A leucine on one strand of the target, a 2Fe-2S iron-sulfur cluster binding domain-containing protein from a Gammaproteobacteria bacterium, stood out at the binding site: three hydrophobic side chains of the starting antibody Fv converged on it.

Target sequence: MAETIHHVTVLPSGESFACTAQQSVLAAAHEANILISYSCRSGQCGSCMGKLLLGEIQYPAGLPDAISTAQAEAGYVLFCSAFATSDLTIELIEPEFAQD

Starting antibody: VH: EVQLVESGGGVVQPGRSLRLSCAASGFDLEFEDMHWVRQAPGKGPEWVAVIFTHISYAHSADSVKGRFTISRDNSFNTLYLQMNSLGPEDTAVYYCARLSAGYIRGKLSRAFAFWGQGTLVTVSS VL: QSVLTQPPSVSGAPGQRVTISCTGSSSNIGGGYSVHWYQQLPGRAPKLLIFDNNQRPSGVPDRFSGSKSGTSASLAITGLQTEDEAYYYCQSVDPSLFAWVFGGGTKVTVL

The predicted pose of the binder on its target:
């Protein structure tokens, strides 16, 4: 059975990579030699945070500790925990949280 | 409470320019992606432009690319749409809009939950 | 032309069921992108009615429901009431256009 493969585009560079439903966005990027920052790989530290410009993701283990509901609603994503449910367009940013 | 109030619409001749404003209250515009969506009389909505948070990256629909520019002034919590080289096809009610998310069973999905009441732009000779 | 295709109108008597189709393509709905629905009363801005294919925001009656399959989506209104007379729009995302895309709208008429 063929797995659904999503195409992830990183802006502004325009680089892209394949991401399956069984791997996080971070893992897929690293397999494609595209560097996304990380530290803990568990969603605890926020180092893998970026911005979802287009598309949809899910967190199979629930919203990670390092991202608030408000940040998630504003389109911030922890790529170490996020799985694509569609093709994505993303932006990589320094780990920084939105102010309330 | 979130409020979005558009202004600056009016009747203009083809080829002219107009700048729309959207005053936001109840949230800091700096931390939200903001959109312009227009609706011609008797038609469905058409997405026009987005300005993303963080780096102020902006993107416009192909139909207005090169003519319309979205921008914002976080000091006044105000979103703008600069519209140049206007034609009759640009006649519409212009809304500013904000996405909001539902987080259900681990899935994040964003839809246009907040709309202003709109401002009418009429381009006629 | 709207990127998503909807019938221009549907009608039903009070208490009946009506459905509104929304047809896209593999580059939008068929690519796994959620469909959202908006209700627009005359002279008003659109109001979010259904998000993420089938989720109702707080305050939306359960007679409104949505579904998605393949490249298409459907909004159903059961127990049709006179206040349901409005325009209804579907919306999704199309990354090939780098755009948020809408249907042309469907007028629901209550007979």
């Amino acid at each position: 059975m063929a797995e659904t493969i999503h195409h992830v585009t990183v802006l502004p560079s325009g680089e892209s990579f394949a991401c399956t439903a069984q791997q996080s966005v971070l893992a897929a990027a690293h397999e494609a030699n595209i560097l996304i920052s990380y530290s803990c790989r568990s969603g605890q530290c926020g180092s893998c945070m970026g911005k979802l410009l287009l598309g949809e993701i899910q967190y199979p283990a629930g919203l990670p500790d390092a991202i608030s509901t408000a940040q998630a609603e504003a389109g911030y994503v922890l790529f170490c925990s996020a799985f694509a449910t569609s093709d994505l367009t993303i932006e990589l940013i320094e780990p920084e949280f939105a102010q309330d | 409470e979130v409020q979005l109030v558009e202004s600056g619409g009016g009747v203009v001749q083809p080829g002219r320019s107009l700048r729309l404003s959207c005053a936001a209250s109840g949230f800091d515009l700096e931390f939200e992606d903001m959109h312009w969506v227009r609706q011609a009389p008797g038609k469905g909505p058409e997405w026009v432009a987005v300005i993303f948070t963080h780096i102020s990256y902006a993107h416009s629909a192909d139909s207005v690319k090169g003519r319309f520019t979205i921008s914002r002034d976080n000091s006044f919590n105000t979103l703008y749409l600069q519209m140049n080289s206007l034609g009759p096809e640009d006649t519409a009610v212009y809304y500013c809009a904000r996405l909001s998310a539902g987080y259900i069973r681990g899935k994040l999905s964003r839809a246009f939950a907040f709309w202003g009441q709109g401002t009418l732009v009429t381009v006629s000779s | 032309q709207s990127v998503l295709t909807q019938p221009p109108s549907v009608s039903g008597a009070p208490g009946q069921r009506v459905t509104i189709s929304c047809t896209g393509s593999s580059s939008n709905i068929g690519g796994g992108y959620s469909v959202h629905w908006y209700q627009q009363l005359p002279g008003r801005a659109p109001k979010l009615l259904i998000f993420d294919n089938n989720q109702r925001p707080s305050g939306v009656p359960d007679r409104f429901s949505g579904s998605k399959s393949g490249t298409s989506a459907s909004l159903a209104i059961t127990g049709l009431q006179t206040e349901d007379e409005a325009y209804y729009y579907c919306q999704s995302v199309d990354p090939s256009l780098f755009a948020w895309v809408f249907g042309g709208g469907t007028k629901v008429t209550v007979l």

All structures and effects on binding came from a model's predictions, and none was measured. Antibody residues are marked heavy or light and numbered sequentially along each chain; unmarked residues belong to the target. The parent sequence means the best design at that point.

## Design 1: light 95

The first mutation was P to F at light position 95, in CDR-L3, where proline grazed L54. The variant's predicted grip was tighter than before, and it became the parent sequence. The new ring lay against D87, probably covering surface that proline could not reach.

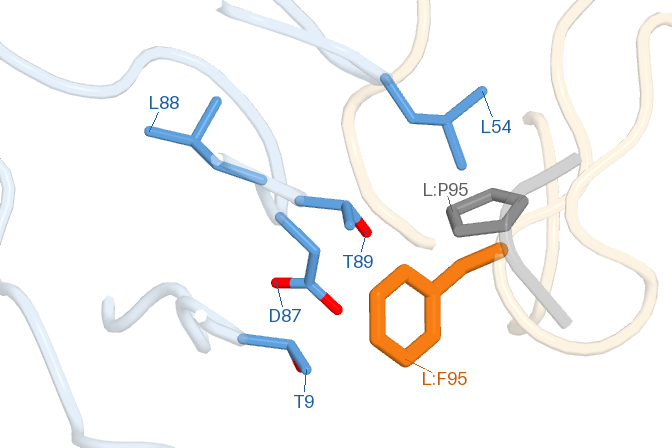
P (gray) to F (orange) at light position 95, with target L54, D87 and L88 in blue. The close-ups each come from a single predicted structure, whose polar contacts are dashed; some don't hold up in repeat predictions, and the text doesn't count them.

## Design 2: heavy 103, light 33

Y to F mutations were made at heavy position 103 and light position 33, whose tyrosines hydrogen-bonded to the backbones of L63 and D87, respectively. Computed binding was preserved, and the parent sequence stood. Both rings kept their packing without those bonds, suggesting that the hydroxyls added little.

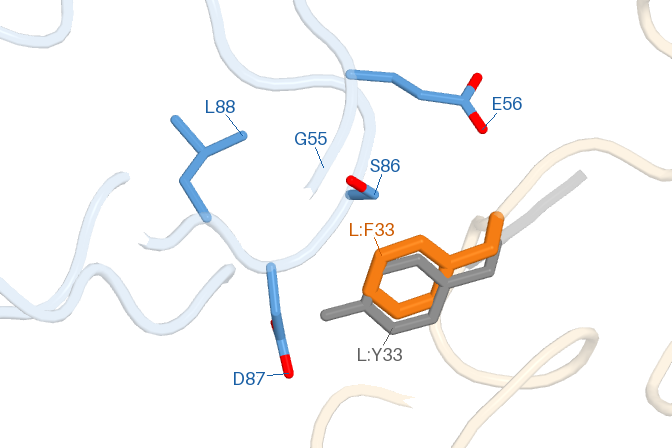
Y to F at light position 33, beside G55, S86 and D87.

## Design 3: heavy 52 and 53

CDR-H2 received F to Q at heavy position 52 and T to Y at 53. The phenylalanine had rested on K51 and L53, and the threonine had hydrogen-bonded to K51. The prediction flagged a large affinity loss, and the pair was dropped. Glutamine bonded to E91 and tyrosine to Y76, apparently poor compensation for losing the L53 packing and K51 bond.

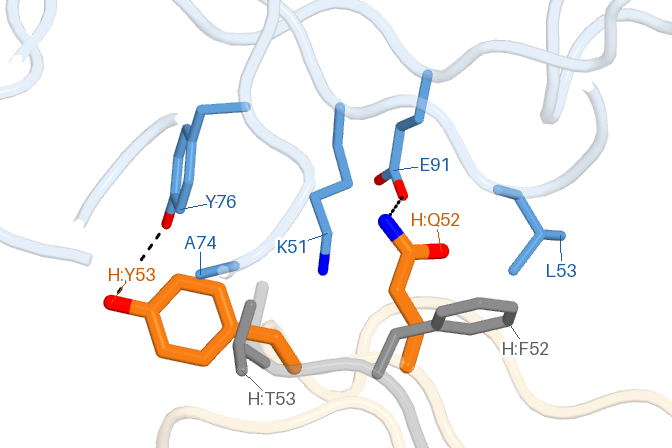
F to Q and T to Y at heavy positions 52 and 53, near K51, Y76 and E91.

## Design 4: heavy 31

F to W at heavy position 31 enlarged a CDR-H1 residue that only brushed A74. Binding was predicted to be essentially unchanged, so the parent sequence remained. Tryptophan made the same faint contact, as might be expected at the edge of an interface.

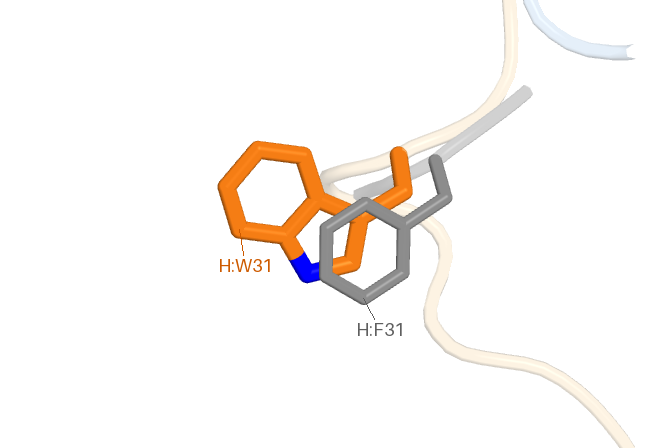
F to W at heavy position 31, with no target residue near enough to show.

## Design 5: heavy 54 and 101, light 32 and 34

The heavy mutations were H to Y at position 54, which touched Y76 and I93, and A to H at 101, against E73. The light mutations were G to Y at 32, near T85 and S86, and S to E at 34, which hydrogen-bonded to E56.

The computed outlook was negative, and none was kept. Both tyrosines gained contacts, but light E34 replaced the bonds to E56 with a nearby like charge. Repulsion plausibly outweighed the added packing.

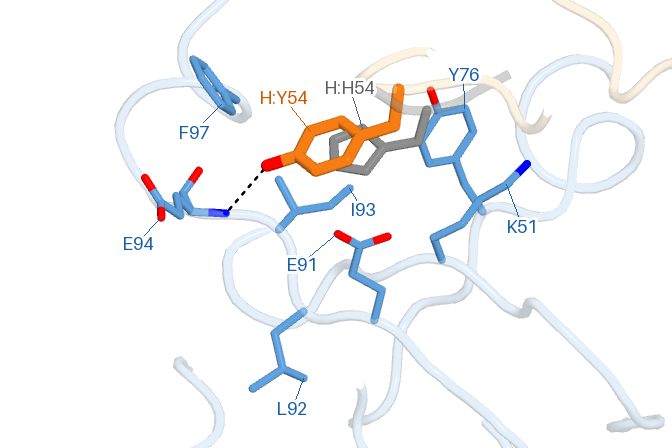
H to Y at heavy position 54, among Y76, I93, E94 and F97.

## Design 6: heavy 53, 103 and 110, light 95

This design combined T to S at heavy position 53 (bonded to K51), Y to R at heavy 103 (against Y59 and L63), R to L at heavy 110 (skimming L52, G55 and G75) and F to Y at light 95 (against D87). Its modelled grip was far looser, and it was discarded. The antibody could not be placed reliably, so no contacts explained the loss.

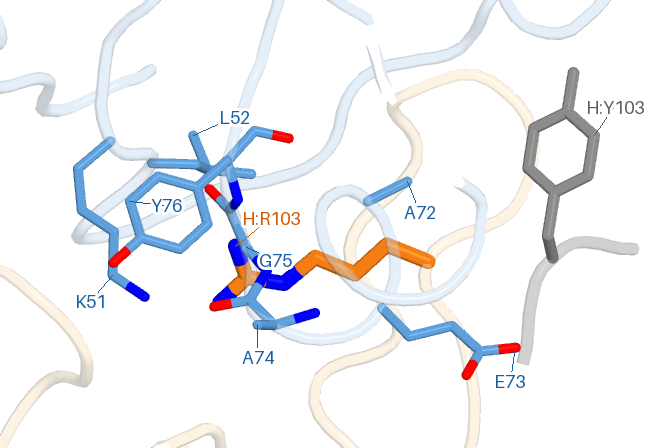
Y to R at heavy position 103, overlaid on the parent pose, with K51, L52 and E73.

## Design 7: light 31 and 32

G to Y at light position 31 and G to D at 32 replaced CDR-L1 glycines lying loosely around S86. Predicted binding diminished, and both glycines stayed. Tyrosine bonded to D87, but aspartate sat near the acidic E56, and heavy-chain packing on K51 and Y59 decreased. Charge repulsion or lost backbone freedom may have been responsible.

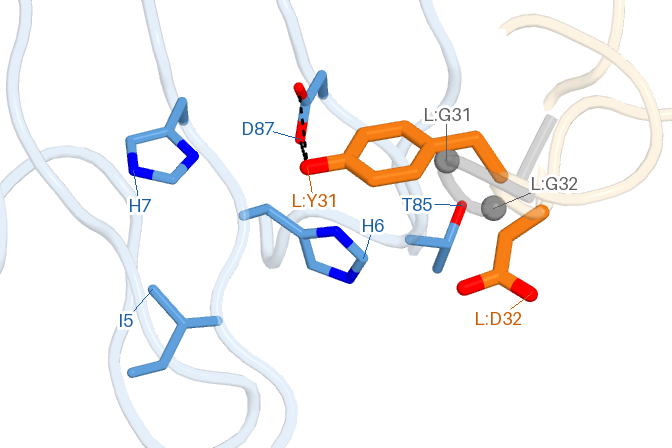
G to Y and G to D at light positions 31 and 32, near H6, T85 and D87.

## Design 8: heavy 57 and 108

Y to V at heavy position 57, which lay on L53, accompanied L to Y at heavy 108, in CDR-H3 against A72. The model flagged an affinity gain, and both entered the parent sequence. Valine made no stable contact, whereas tyrosine nestled among L52, I57, Y59, A72 and V77 and bonded to the A72 backbone. Filling this largely hydrophobic patch was the likelier cause, although neither mutation was tried alone.

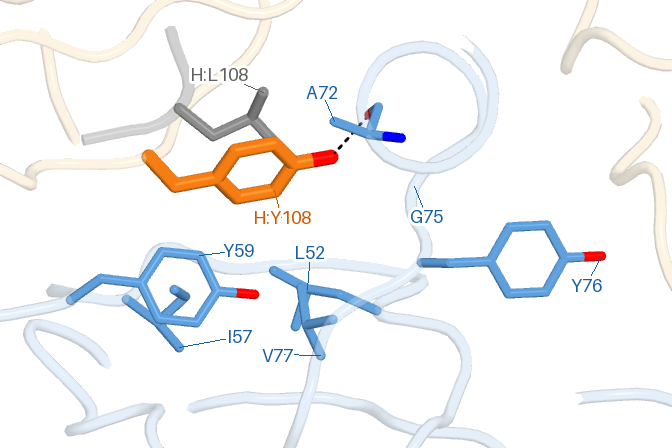
L to Y at heavy position 108, among I57, Y59 and A72.

## Design 9: heavy 109, light 33

Next came S to V at heavy position 109, against E56, and Y to M at light 33, which touched G55 and S86 and bonded to the D87 backbone. The predicted outlook was positive, and both were carried forward. Methionine lay across G55 and E56, valine grazed E56, and several heavy-chain bonds to E73 disappeared. Light G31 gained a backbone bond to D87 and heavy R110 bonded to the L52 backbone, perhaps because the loops had settled differently.

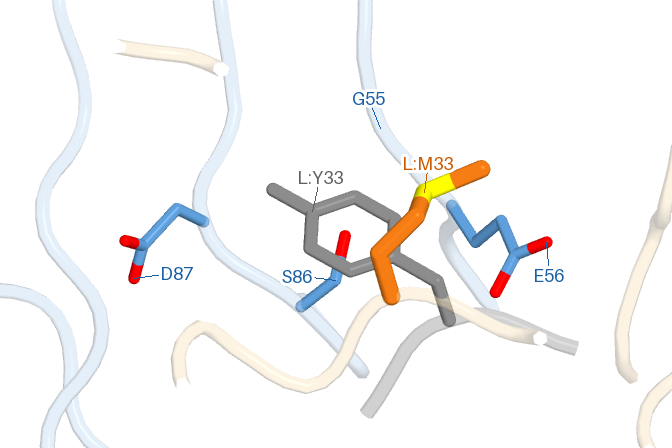
Y to M at light position 33, beside G55, E56 and D87.

## Design 10: heavy 54, 107 and 108, light 95

The heavy chain took H to E at position 54 (near Y76 and F97), K to R at 107 (salt-bridged to E56) and Y to I at 108 (against Y59, L63 and A72). The light chain took F to Y at 95 (against L54, G55 and D87).

The computed grip loosened, leaving the parent sequence in place. Arginine kept the salt bridge and new hydrogen bonds formed, but heavy I108 lost L63, and light Y95 left L54 and G55 to bond with T9. The lost packing probably mattered more than the polar gains.

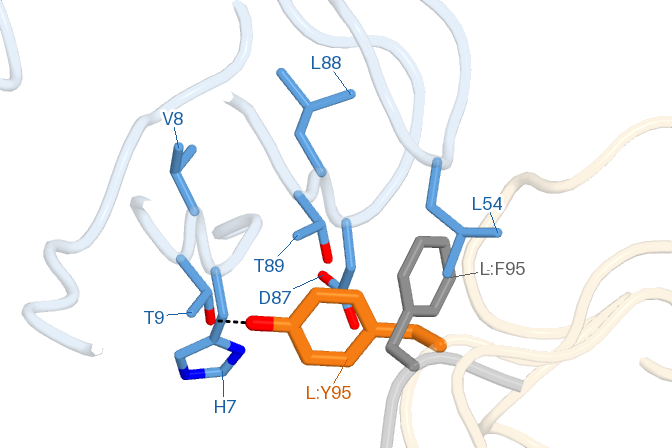
F to Y at light position 95, with T9, L54 and D87.

## Design 11: heavy 106 and 110

G to N at heavy position 106, whose backbone paired with Y59, was combined with R to L at heavy 110, which bonded to the L52 backbone near K51. Predicted binding fell sharply, and the design was set aside. Asparagine kept the pairing and added packing on Y59, while leucine lost the L52 bond. Suspicion therefore fell on removing arginine, a mutation shared with design 6.

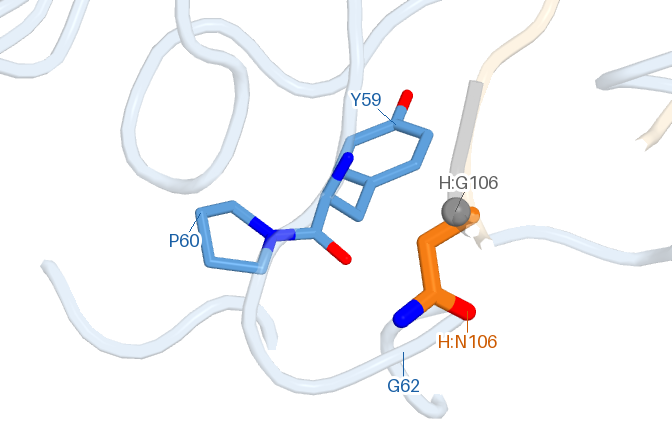
G to N at heavy position 106, beside Y59, P60 and G62.

## Design 12: heavy 54, 57 and 106, light 31

H to G at heavy position 54 and V to L at heavy 57 replaced residues in faint contact with Y76 and E91, respectively. G to N at heavy 106 and G to A at light 31 altered the backbone partners of Y59 and D87.

The model signalled an affinity gain, giving a new parent sequence. The heavy G54 backbone bonded to Y76, heavy L57 reached L53, heavy N106 bonded to the P60 backbone, and light A31 pressed against D87. Both backbone pairings survived, so several improvements in fit may have added together.

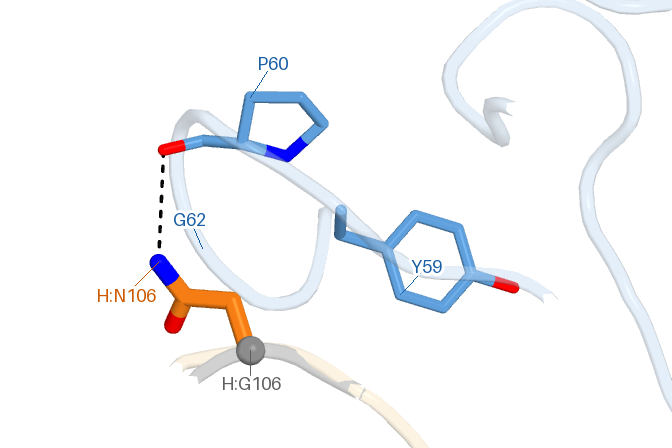
G to N at heavy position 106, with Y59 and P60.

## Design 13: light 94 and 95

D to I at light position 94, which brushed L54, was paired with F to L at light 95, which covered L54, G55, D87 and L88. The pair was predicted to weaken binding and was not retained. Isoleucine found no lasting partner, leucine lost G55, and light A31 released D87. A smaller side chain may have supported this corner less well than the ring.

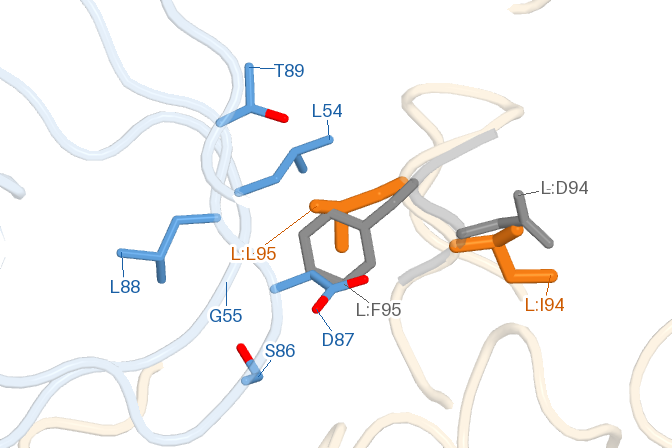
D to I and F to L at light positions 94 and 95, near L54, G55 and D87.

## Design 14: heavy 55 and 106

I to L at heavy position 55, against K51, E91 and I93, came with N to G at heavy 106, which engaged Y59 and P60. The computed outlook was neutral, and the parent sequence held. Leucine kept only E91 and glycine only the Y59 backbone bond. Either the lost contacts were dispensable, or new bonds from heavy T53 to K51 and Y76 compensated.

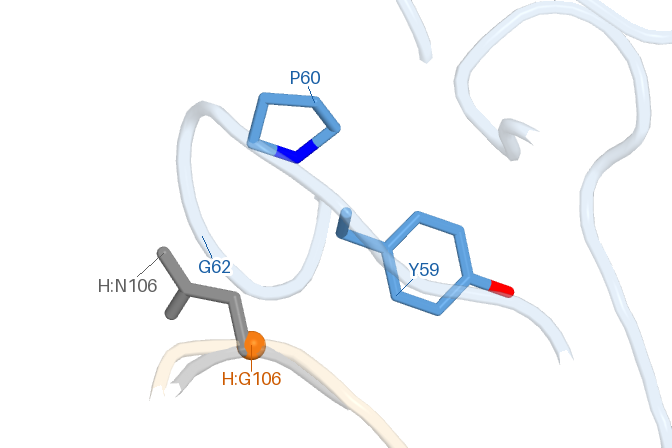
N to G at heavy position 106, beside Y59 and P60.

## Design 15: light 31 and 95

A to W at light position 31 and F to R at light 95 changed two neighbors of D87, the latter also touching L54, G55 and L88. The predicted grip was much looser, and neither was adopted. Tryptophan kept the D87 backbone bond, while arginine formed a salt bridge with D87 but lost the other packing. Charge pairing seemingly could not replace hydrophobic burial, though tryptophan's bulk may also have contributed.

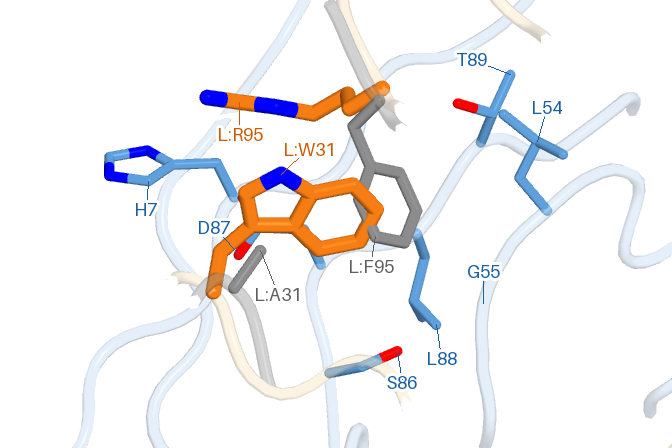
A to W and F to R at light positions 31 and 95, around L54, S86 and D87.

## The resulting interface

Design 12 was the best overall, with predicted binding far better than at the start. It carried heavy G54, L57, N106, Y108 and V109, and light A31, M33 and F95.

Final antibody: VH: EVQLVESGGGVVQPGRSLRLSCAASGFDLEFEDMHWVRQAPGKGPEWVAVIFTGISLAHSADSVKGRFTISRDNSFNTLYLQMNSLGPEDTAVYYCARLSAGYIRNKYVRAFAFWGQGTLVTVSS VL: QSVLTQPPSVSGAPGQRVTISCTGSSSNIGAGMSVHWYQQLPGRAPKLLIFDNNQRPSGVPDRFSGSKSGTSASLAITGLQTEDEAYYYCQSVDFSLFAWVFGGGTKVTVL

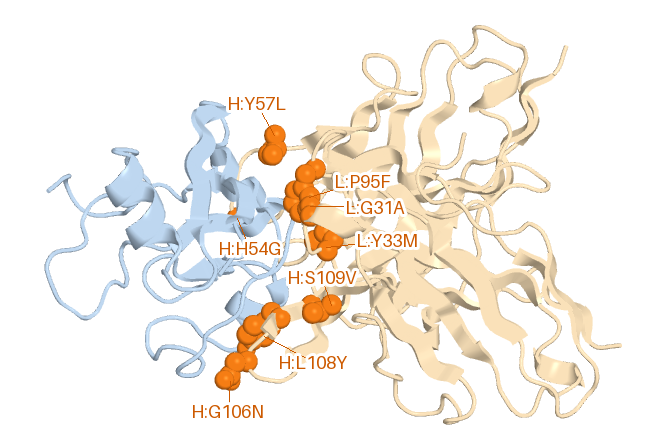
The final complex, with the target pale blue, the antibody pale orange and mutated side chains as orange spheres.

The predictions favored a hydrophobic cluster of light V93, F95, F98 and W100 around L54, with light F95 the only gain shown in isolation. They also favored backbone pairing of heavy 106 and 108 with Y59 and I57, a large aromatic at heavy 108, and nonpolar cover for L53 from heavy 52 and 57. Polar anchors completed the site: heavy D33 and T53 at K51, heavy K107 and light S34 at E56, and heavy R110 at the L52 backbone. Small residues suited light 31 and 32, beside a flexible methionine at light 33.

Judging from combined mutations, the changes to avoid were adding acids near E56, removing heavy R110, placing bulky rings at light 31, and trading hydrophobic packing at heavy 52 or light 95 for polar contacts.